# Side-chain swaps in a minibinder against an antibiotic biosynthesis monooxygenase

The binder covers a helical stretch and neighbouring strands of an antibiotic biosynthesis monooxygenase from Acetobacteraceae. This surface combines aromatic and aliphatic side chains with both acidic and basic ones. All structures and binding outcomes described here come from computation, not measurement.

Target sequence: MAGELTVIAELSIPPENREKFLEMCAYDSKHSNADEPDCHSFDVMTSNEDPNLIVLVEIYRDQAAFDVHLKTPHFQKFAEAVKTLGAKENNVRFFTRTAP

Starting binder, 93 residues: NHNHEKTREELIEEIDEVIDIIEEFIENGEEAVSKEEIREELEELLDALREYMEDQNTAQMIYFIFMQAANIDEEVAKKIIELLKKLKEKLEQ

Folding the sequences together gives this model.
Amino acid sequence: MAGELTVIAELSIPPENREKFLEMCAYDSKHSNADEPDCHSFDVMTSNEDPNLIVLVEIYRDQAAFDVHLKTPHFQKFAEAVKTLGAKENNVRFFTRTAP
Amino acid sequence: NHNHEKTREELIEEIDEVIDIIEEFIENGEEAVSKEEIREELEELLDALREYMEDQNTAQMIYFIFMQAANIDEEVAKKIIELLKKLKEKLEQ
Repeated sequence: MAGELTVIAELSIPPENREKFLEMCAYDSKHSNADEPDCHSFDVMTSNEDPNLIVLVEIYRDQAAFDVHLKTPHFQKFAEAVKTLGAKENNVRFFTRTAP
Repeated sequence: NHNHEKTREELIEEIDEVIDIIEEFIENGEEAVSKEEIREELEELLDALREYMEDQNTAQMIYFIFMQAANIDEEVAKKIIELLKKLKEKLEQ
């Protein structure tokens, strides 16, 4: 709905760890959708231009819902994987959803 | 019974308190301050900062603090302190 928070995170991953990292992204996505009532969607995408560039597109009811996500065990496990697999957090951007 | 949102000054003081806790971890190790204690302090700080997370720069800094907090060692702890100091500077403006 209007006013929803969209979070877009871009990460680069060493090629040798790409498969494991995608598994952890899927883990974070699965548990965010299943365990967070106010996570409206969590999509994992790979770039068609660079297979080692990963984009997460997450939609939450509001900022408070995203704060809840940051405190979850699945976020913590994902964050651990970012470090251990050598992923680089290129950026994170926040948007207000005005449509639909 | 007082239900009261934190002031900017109170948030600045809380940031300093969390920095002090992280510095104790750096100096004296996990036996003095556990990684879980640092995470709990950061979680409480995030709750207190929610009214000030409207701009993208602040939201990015807090996100990166939480990403770093999942993997705390001495190097990461120093990075968290740097981010907290930037957030404090922003509040002081």

The binder's second and third helices supply most of the initial contacts. Each mutant is built from, and compared with, the best design so far, called the incumbent. Swaps are always in the binder.

## 1. Leu46Ala/Gln56Ser/Phe64Ser

Leu46, in helix 2, rests against target Asp67. In helix 3, Gln56 grazes target Val92, Arg93 and Phe94, while Phe64 lies against target Glu89 and Val92.

Predicted affinity decreases sharply, and the mutant cannot be placed reliably on the target. Losing two large hydrophobic side chains is a plausible cause, but the three swaps cannot be separated.

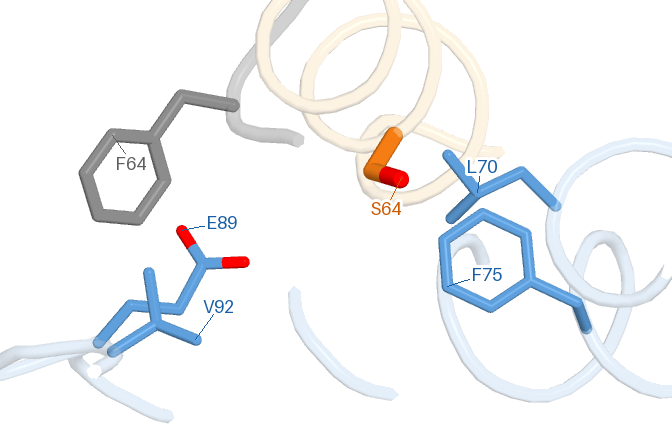
Phe64Ser overlaid on the earlier pose near target Leu70, Phe75, Glu89 and Val92, with the old side chain gray, the new one orange and target residues blue. In every panel, a dashed line is a polar contact in that particular model; the text goes by what most predictions agree on, which may be fewer bonds.

## 2. Arg39Thr

Arg39, in helix 2, makes only glancing contact with target Gln76.

Predicted affinity is essentially unchanged, and the starting design remains the incumbent. Thr39 has no consistent partner, and the binder shifts. Its Glu43, Leu46 and Asp47 lose their contacts with target Asp67 and Lys71, while its Gln56, Ala59 and Gln60 engage target Gln63. These gains may offset the losses.

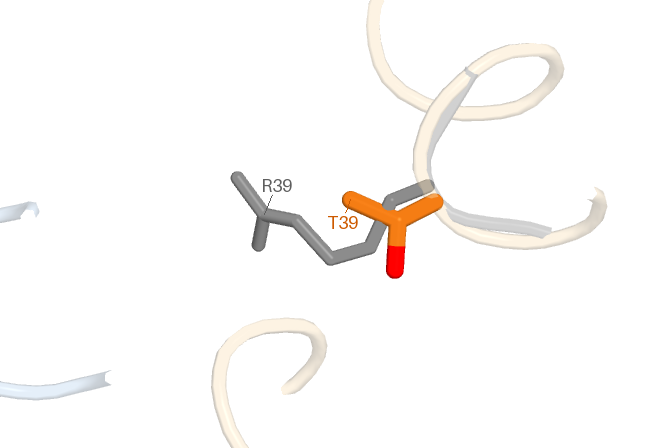
Arg39Thr, with the old binder overlaid on the new pose and no target residue near enough to draw.

## 3. Leu46Glu

This swap puts an acid in place of the leucine that touches target Asp67.

The mutant is expected to be a much weaker binder. Glu46 finds no lasting contact, probably because the aspartate repels it. The pose shifts, breaking the salt bridge from binder Asp47 to target Lys71 and bringing binder Arg39 near the similarly charged target Lys83.

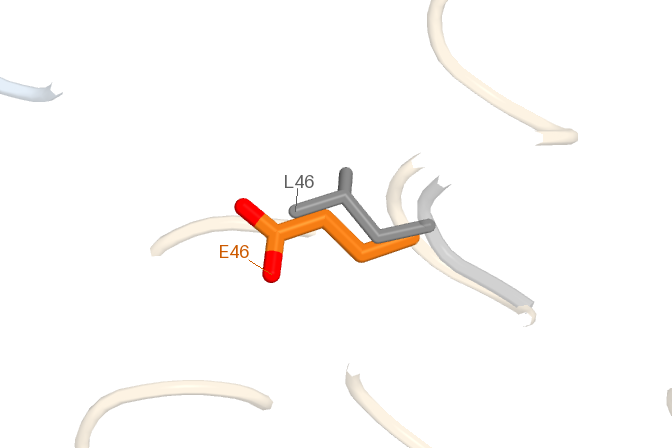
Leu46Glu, with the old binder superimposed on the new pose and no target residue within drawing range.

## 4. Glu43Asn/Asp47Gln/Tyr63Phe

Glu43 lies against target Lys71, and Asp47 forms a salt bridge with it. Tyr63, in helix 3, sits among target Phe66, Leu70, Phe75 and Val92.

The predicted effect is strongly negative. Phe63 keeps those hydrophobic neighbours and adds target Glu89, but Asn43 and Gln47 only skim the surface. Removing both acids beside target Lys71 is a likely cause, although the missing tyrosine hydroxyl may also matter.

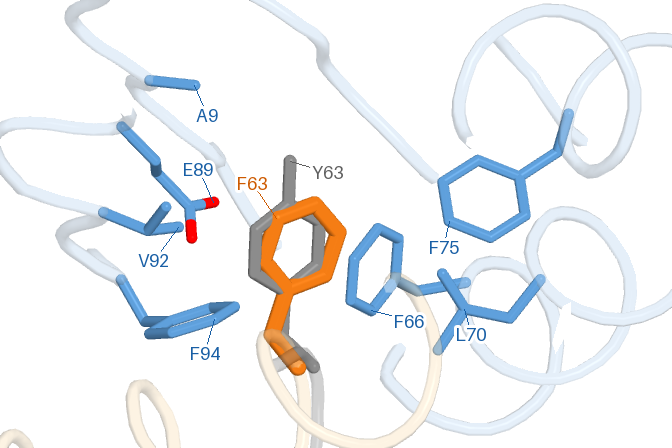
Tyr63Phe among target Ala9, Phe66, Leu70, Phe75, Glu89, Val92 and Phe94.

## 5. Gln56Glu

Gln56 lightly brushes the target strand that carries Val92, Arg93 and Phe94. The swap adds a negative charge with little change in shape.

Predicted affinity increases, and this mutant becomes the incumbent. Glu56 settles against target Arg93 and Phe94, forming a salt bridge with the arginine and a hydrogen bond to the phenylalanine backbone. The complementary charge appears to turn a loose contact into an anchor.

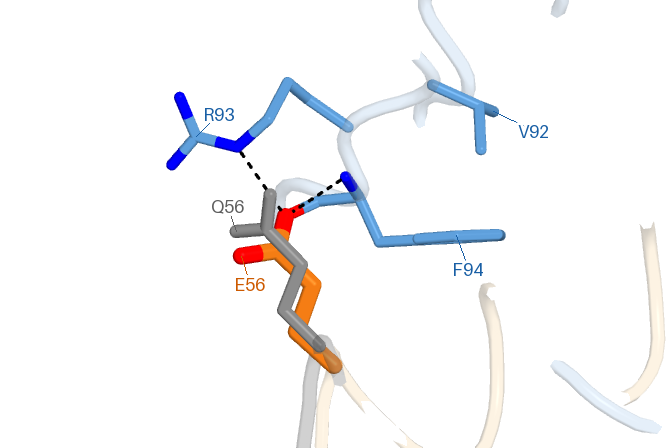
Gln56Glu beside target Val92, Arg93 and Phe94.

## 6. Glu44Asp/Asn71His/Val76Glu

Glu44, in helix 2, has no regular target partner. Asn71, in the loop after helix 3, and Val76, in helix 4, both touch target Lys83.

The mutant is expected to be a stronger binder, and all three swaps join Glu56 in the new incumbent. Asp44 stays clear of the target, His71 keeps the lysine contact, and Glu76 adds a salt bridge to target Lys83, replacing one from binder Asp73. Binder Arg50 also reaches target Asp67. The new charge pair may be better placed than the old one, but no swap can be credited alone.

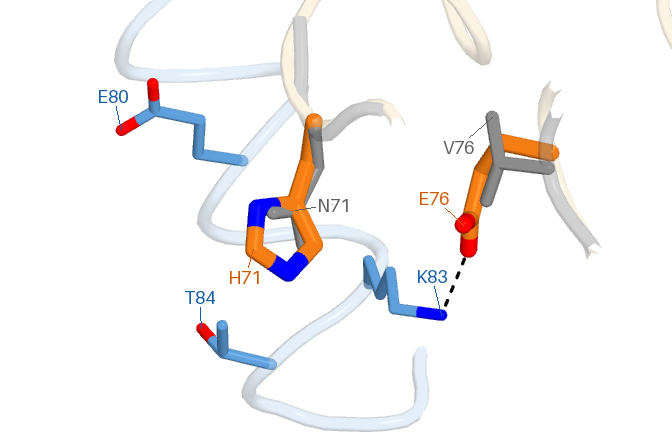
Asn71His and Val76Glu near target Glu80, Lys83 and Thr84.

## 7. Phe66Tyr

Binder Phe66, in helix 3, leans on target Leu70. The swap adds a hydroxyl to its ring.

The predicted effect is neutral, so the incumbent stands. Tyr66 retains target Leu70 and reaches target Lys71. Binder Tyr63 regains contact with that leucine, while binder Leu46 leaves target Asp67. There seems to be room for the hydroxyl, but no net benefit from it.

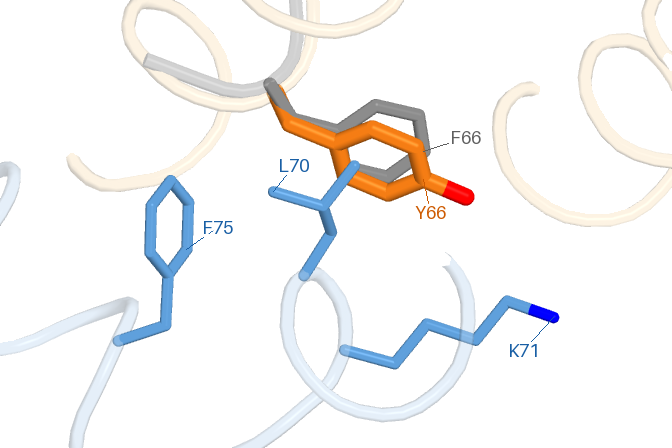
Phe66Tyr next to target Leu70, Lys71 and Phe75.

## 8. His71Ile

His71 lies against target Lys83 from the binder's loop. Isoleucine offers a branched, nonpolar alternative.

Predicted affinity holds about level, and histidine is kept. Ile71 touches target Glu80 as well as Lys83. Since two such different side chains perform alike, the histidine ring is probably not essential to the previous gain.

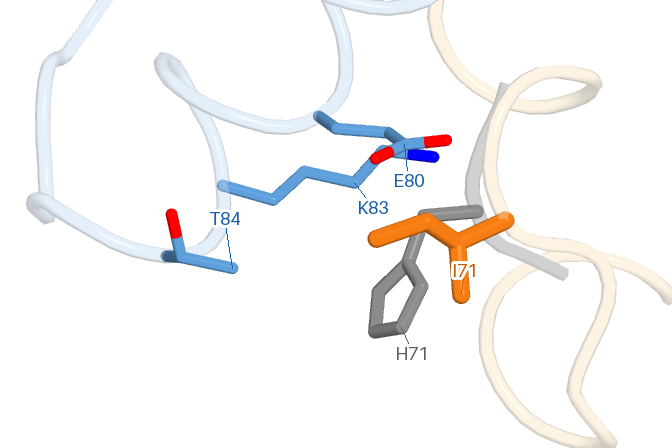
His71Ile alongside target Glu80, Lys83 and Thr84.

## 9. Met67Lys

Met67 extends from helix 3 into a largely hydrophobic pocket bounded by target Phe75, Ala79, Val82 and Glu89.

Predicted affinity decreases steeply. Lys67 forms a salt bridge with target Glu89 and still touches Ala79, but loses Phe75 and Val82. The charge pair apparently cannot repay the lost hydrophobic contact and the cost of drawing a charged group out of water.

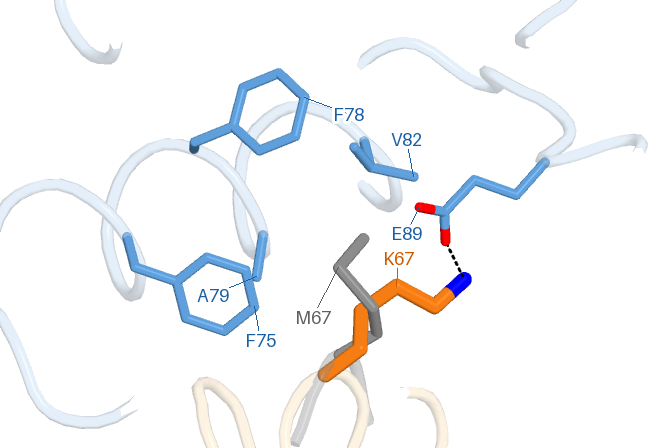
Met67Lys with target Phe75, Phe78, Ala79, Val82 and Glu89.

## 10. Glu56Met/His71Arg/Glu76Gln

Glu56 and Glu76 form salt bridges with target Arg93 and Lys83, respectively, and His71 also touches that lysine.

This combination is expected to be a weaker binder. Met56 keeps only side-chain contact with target Phe94, and Gln76 hydrogen-bonds to target Lys83. Arg71 spreads across target Glu80, Lys83 and Thr84. The loss of both salt bridges probably outweighs this broader contact, consistent with the isolated benefit of Glu56.

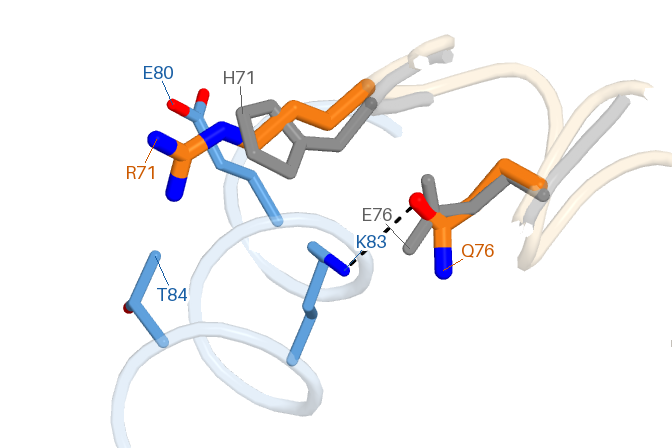
His71Arg and Glu76Gln facing target Glu80, Lys83 and Thr84.

## 11. Met67Ala

The methionine that touches target Phe75, Ala79, Val82 and Glu89 is trimmed to a methyl group.

The predicted effect is negative, though less severe than with lysine. Ala67 hardly reaches the pocket walls and loses target Val82 altogether, while binder Ala70 parts from target Ala79. An underfilled pocket seems to cost less than one holding a charge.

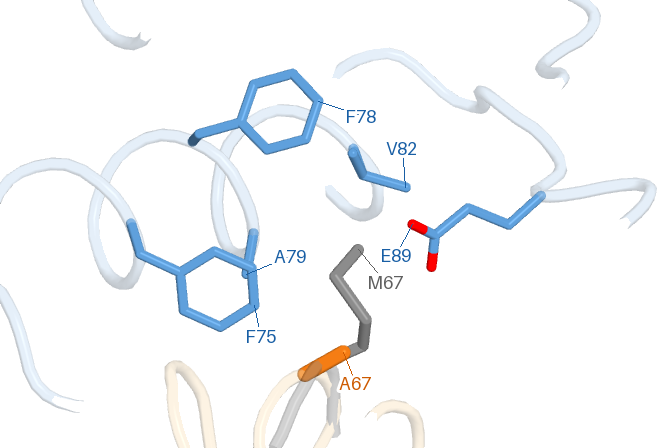
Met67Ala near target Phe75, Phe78, Ala79, Val82 and Glu89.

## 12. Met67Tyr/His71Trp/Glu75Tyr

Three aromatic residues replace Met67 in the pocket, His71 against target Lys83, and Glu75, which grazes the same lysine from helix 4.

A large decrease in affinity is predicted, and no dependable bound arrangement emerges. The added bulk may crowd this end of the interface, but without a pose neither the mechanism nor the responsible swap can be identified.

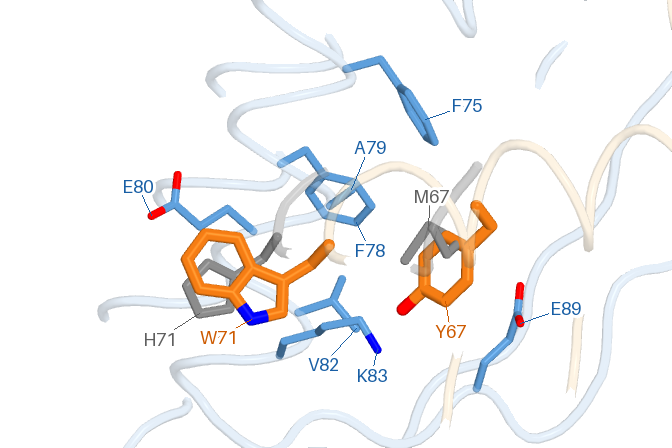
Met67Tyr and His71Trp with target Phe75, Phe78, Ala79, Glu80, Val82, Lys83 and Glu89.

## 13. Met67Trp

Here the flexible methionine between target Phe75, Ala79, Val82 and Glu89 gives way to a large, rigid ring system.

The mutant is expected to be a far weaker binder. Trp67 keeps all of these neighbours, adds target Phe78 and hydrogen-bonds to Glu89. Farther away, however, binder Glu56 loses its salt bridge to target Arg93, and binder Gln60 no longer rests against target Val92. The ring may fit only by displacing helix 3, so richer local contact need not help the whole interface.

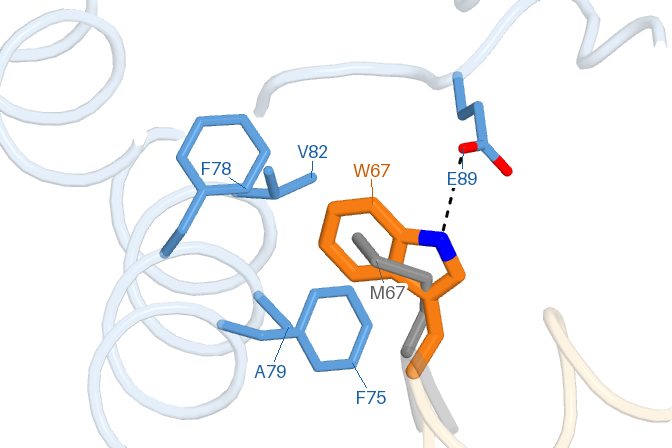
Met67Trp among target Phe75, Phe78, Ala79, Val82 and Glu89.

## 14. Leu46Val/Glu56Arg/Phe66Met

Leu46 touches target Asp67, Glu56 binds target Arg93 and Phe94, and binder Phe66 covers target Leu70.

Predicted affinity decreases. Met66 preserves the leucine contact, but the shorter Val46 scarcely reaches the aspartate, and Arg56 has no stable partner. Repulsion between Arg56 and target Arg93 would fit the other results at this position, though the accompanying swaps may contribute.

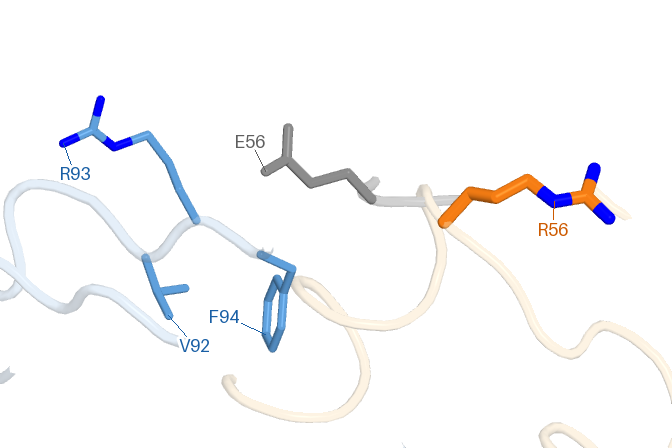
Glu56Arg opposite target Val92, Arg93 and Phe94.

## 15. Ala59Val

Ala59 presents its small side chain from helix 3 to target Phe94.

The predicted effect of enlarging it is negative. Val59 touches target Gln63 as well as Phe94, but the salt bridge from binder Glu56 to target Arg93 disappears, as does the side-chain contact between binder Gln60 and target Val92. As with Trp67, extra volume probably pushes the helix away from the strand.

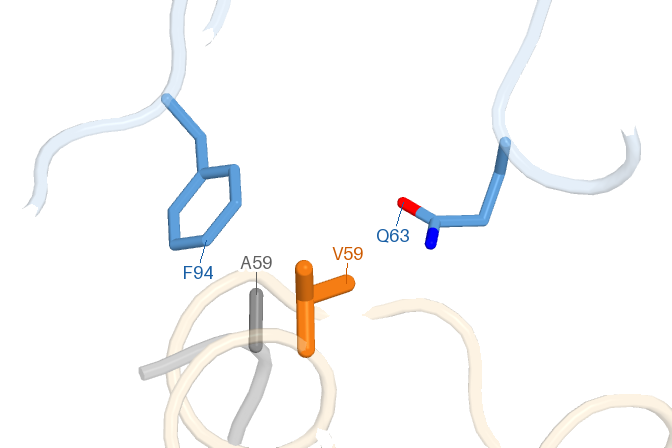
Ala59Val beside target Gln63 and Phe94.

## 16. Ala59Ile/Phe64Met/Glu76Lys

Ala59 meets target Phe94, Phe64 rests on target Val92, and Glu76 pairs with target Lys83.

Predicted affinity decreases greatly, and the complex cannot be modelled with confidence. Crowding at position 59 would agree with the valine result, and Lys76 could repel target Lys83. Both explanations remain tentative, and the role of Met64 is unresolved.

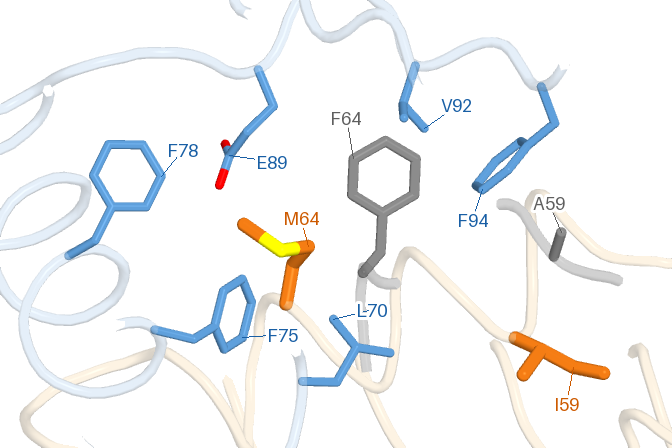
Phe64Met and Ala59Ile overlaid on the earlier pose, with target Leu70, Phe75, Phe78, Glu89, Val92 and Phe94.

## The final design and the target's preferences

The best design is mutant 6, which carries Glu44Asp/Gln56Glu/Asn71His/Val76Glu relative to the start. It is expected to be a much stronger binder than the starting design, and its interface is modelled with confidence.

Final sequence: NHNHEKTREELIEEIDEVIDIIEEFIENGEEAVSKEEIREELEDLLDALREYMEDENTAQMIYFIFMQAAHIDEEEAKKIIELLKKLKEKLEQ

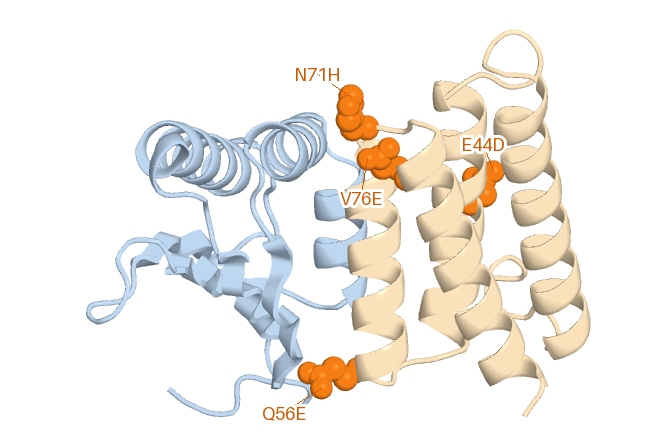
The final complex, with the target pale blue, the binder pale orange and the side chains that differ from the start as orange spheres.

The predictions favor a closely fitted hydrophobic centre on binder helix 3. Position 67 does best with methionine, which reaches target Phe75, Ala79 and Val82; alanine appears too small, tryptophan too large and lysine too polar. Position 59 favors a small residue against target Phe94. Binder Tyr63 and Phe64 cover target Val92, and binder Gln60 hydrogen-bonds to its backbone, though none of the three is tested alone. Binder position 66 accepts phenylalanine or tyrosine against target Leu70, and loop position 71 accepts histidine or isoleucine.

Around this centre, the predictions favor acids facing the target's basic residues. The clearest case is binder Glu56 opposite target Arg93, with less direct support for binder Glu76 opposite Lys83 and binder Glu43 and Asp47 opposite Lys71. Target Asp67 is met by binder Leu46 and Arg50, and an acid at position 46 is strongly disfavored. The models argue against pairing like charges, placing a charge in the methionine pocket, and adding bulk that gains local contacts at the expense of the Glu56 anchor.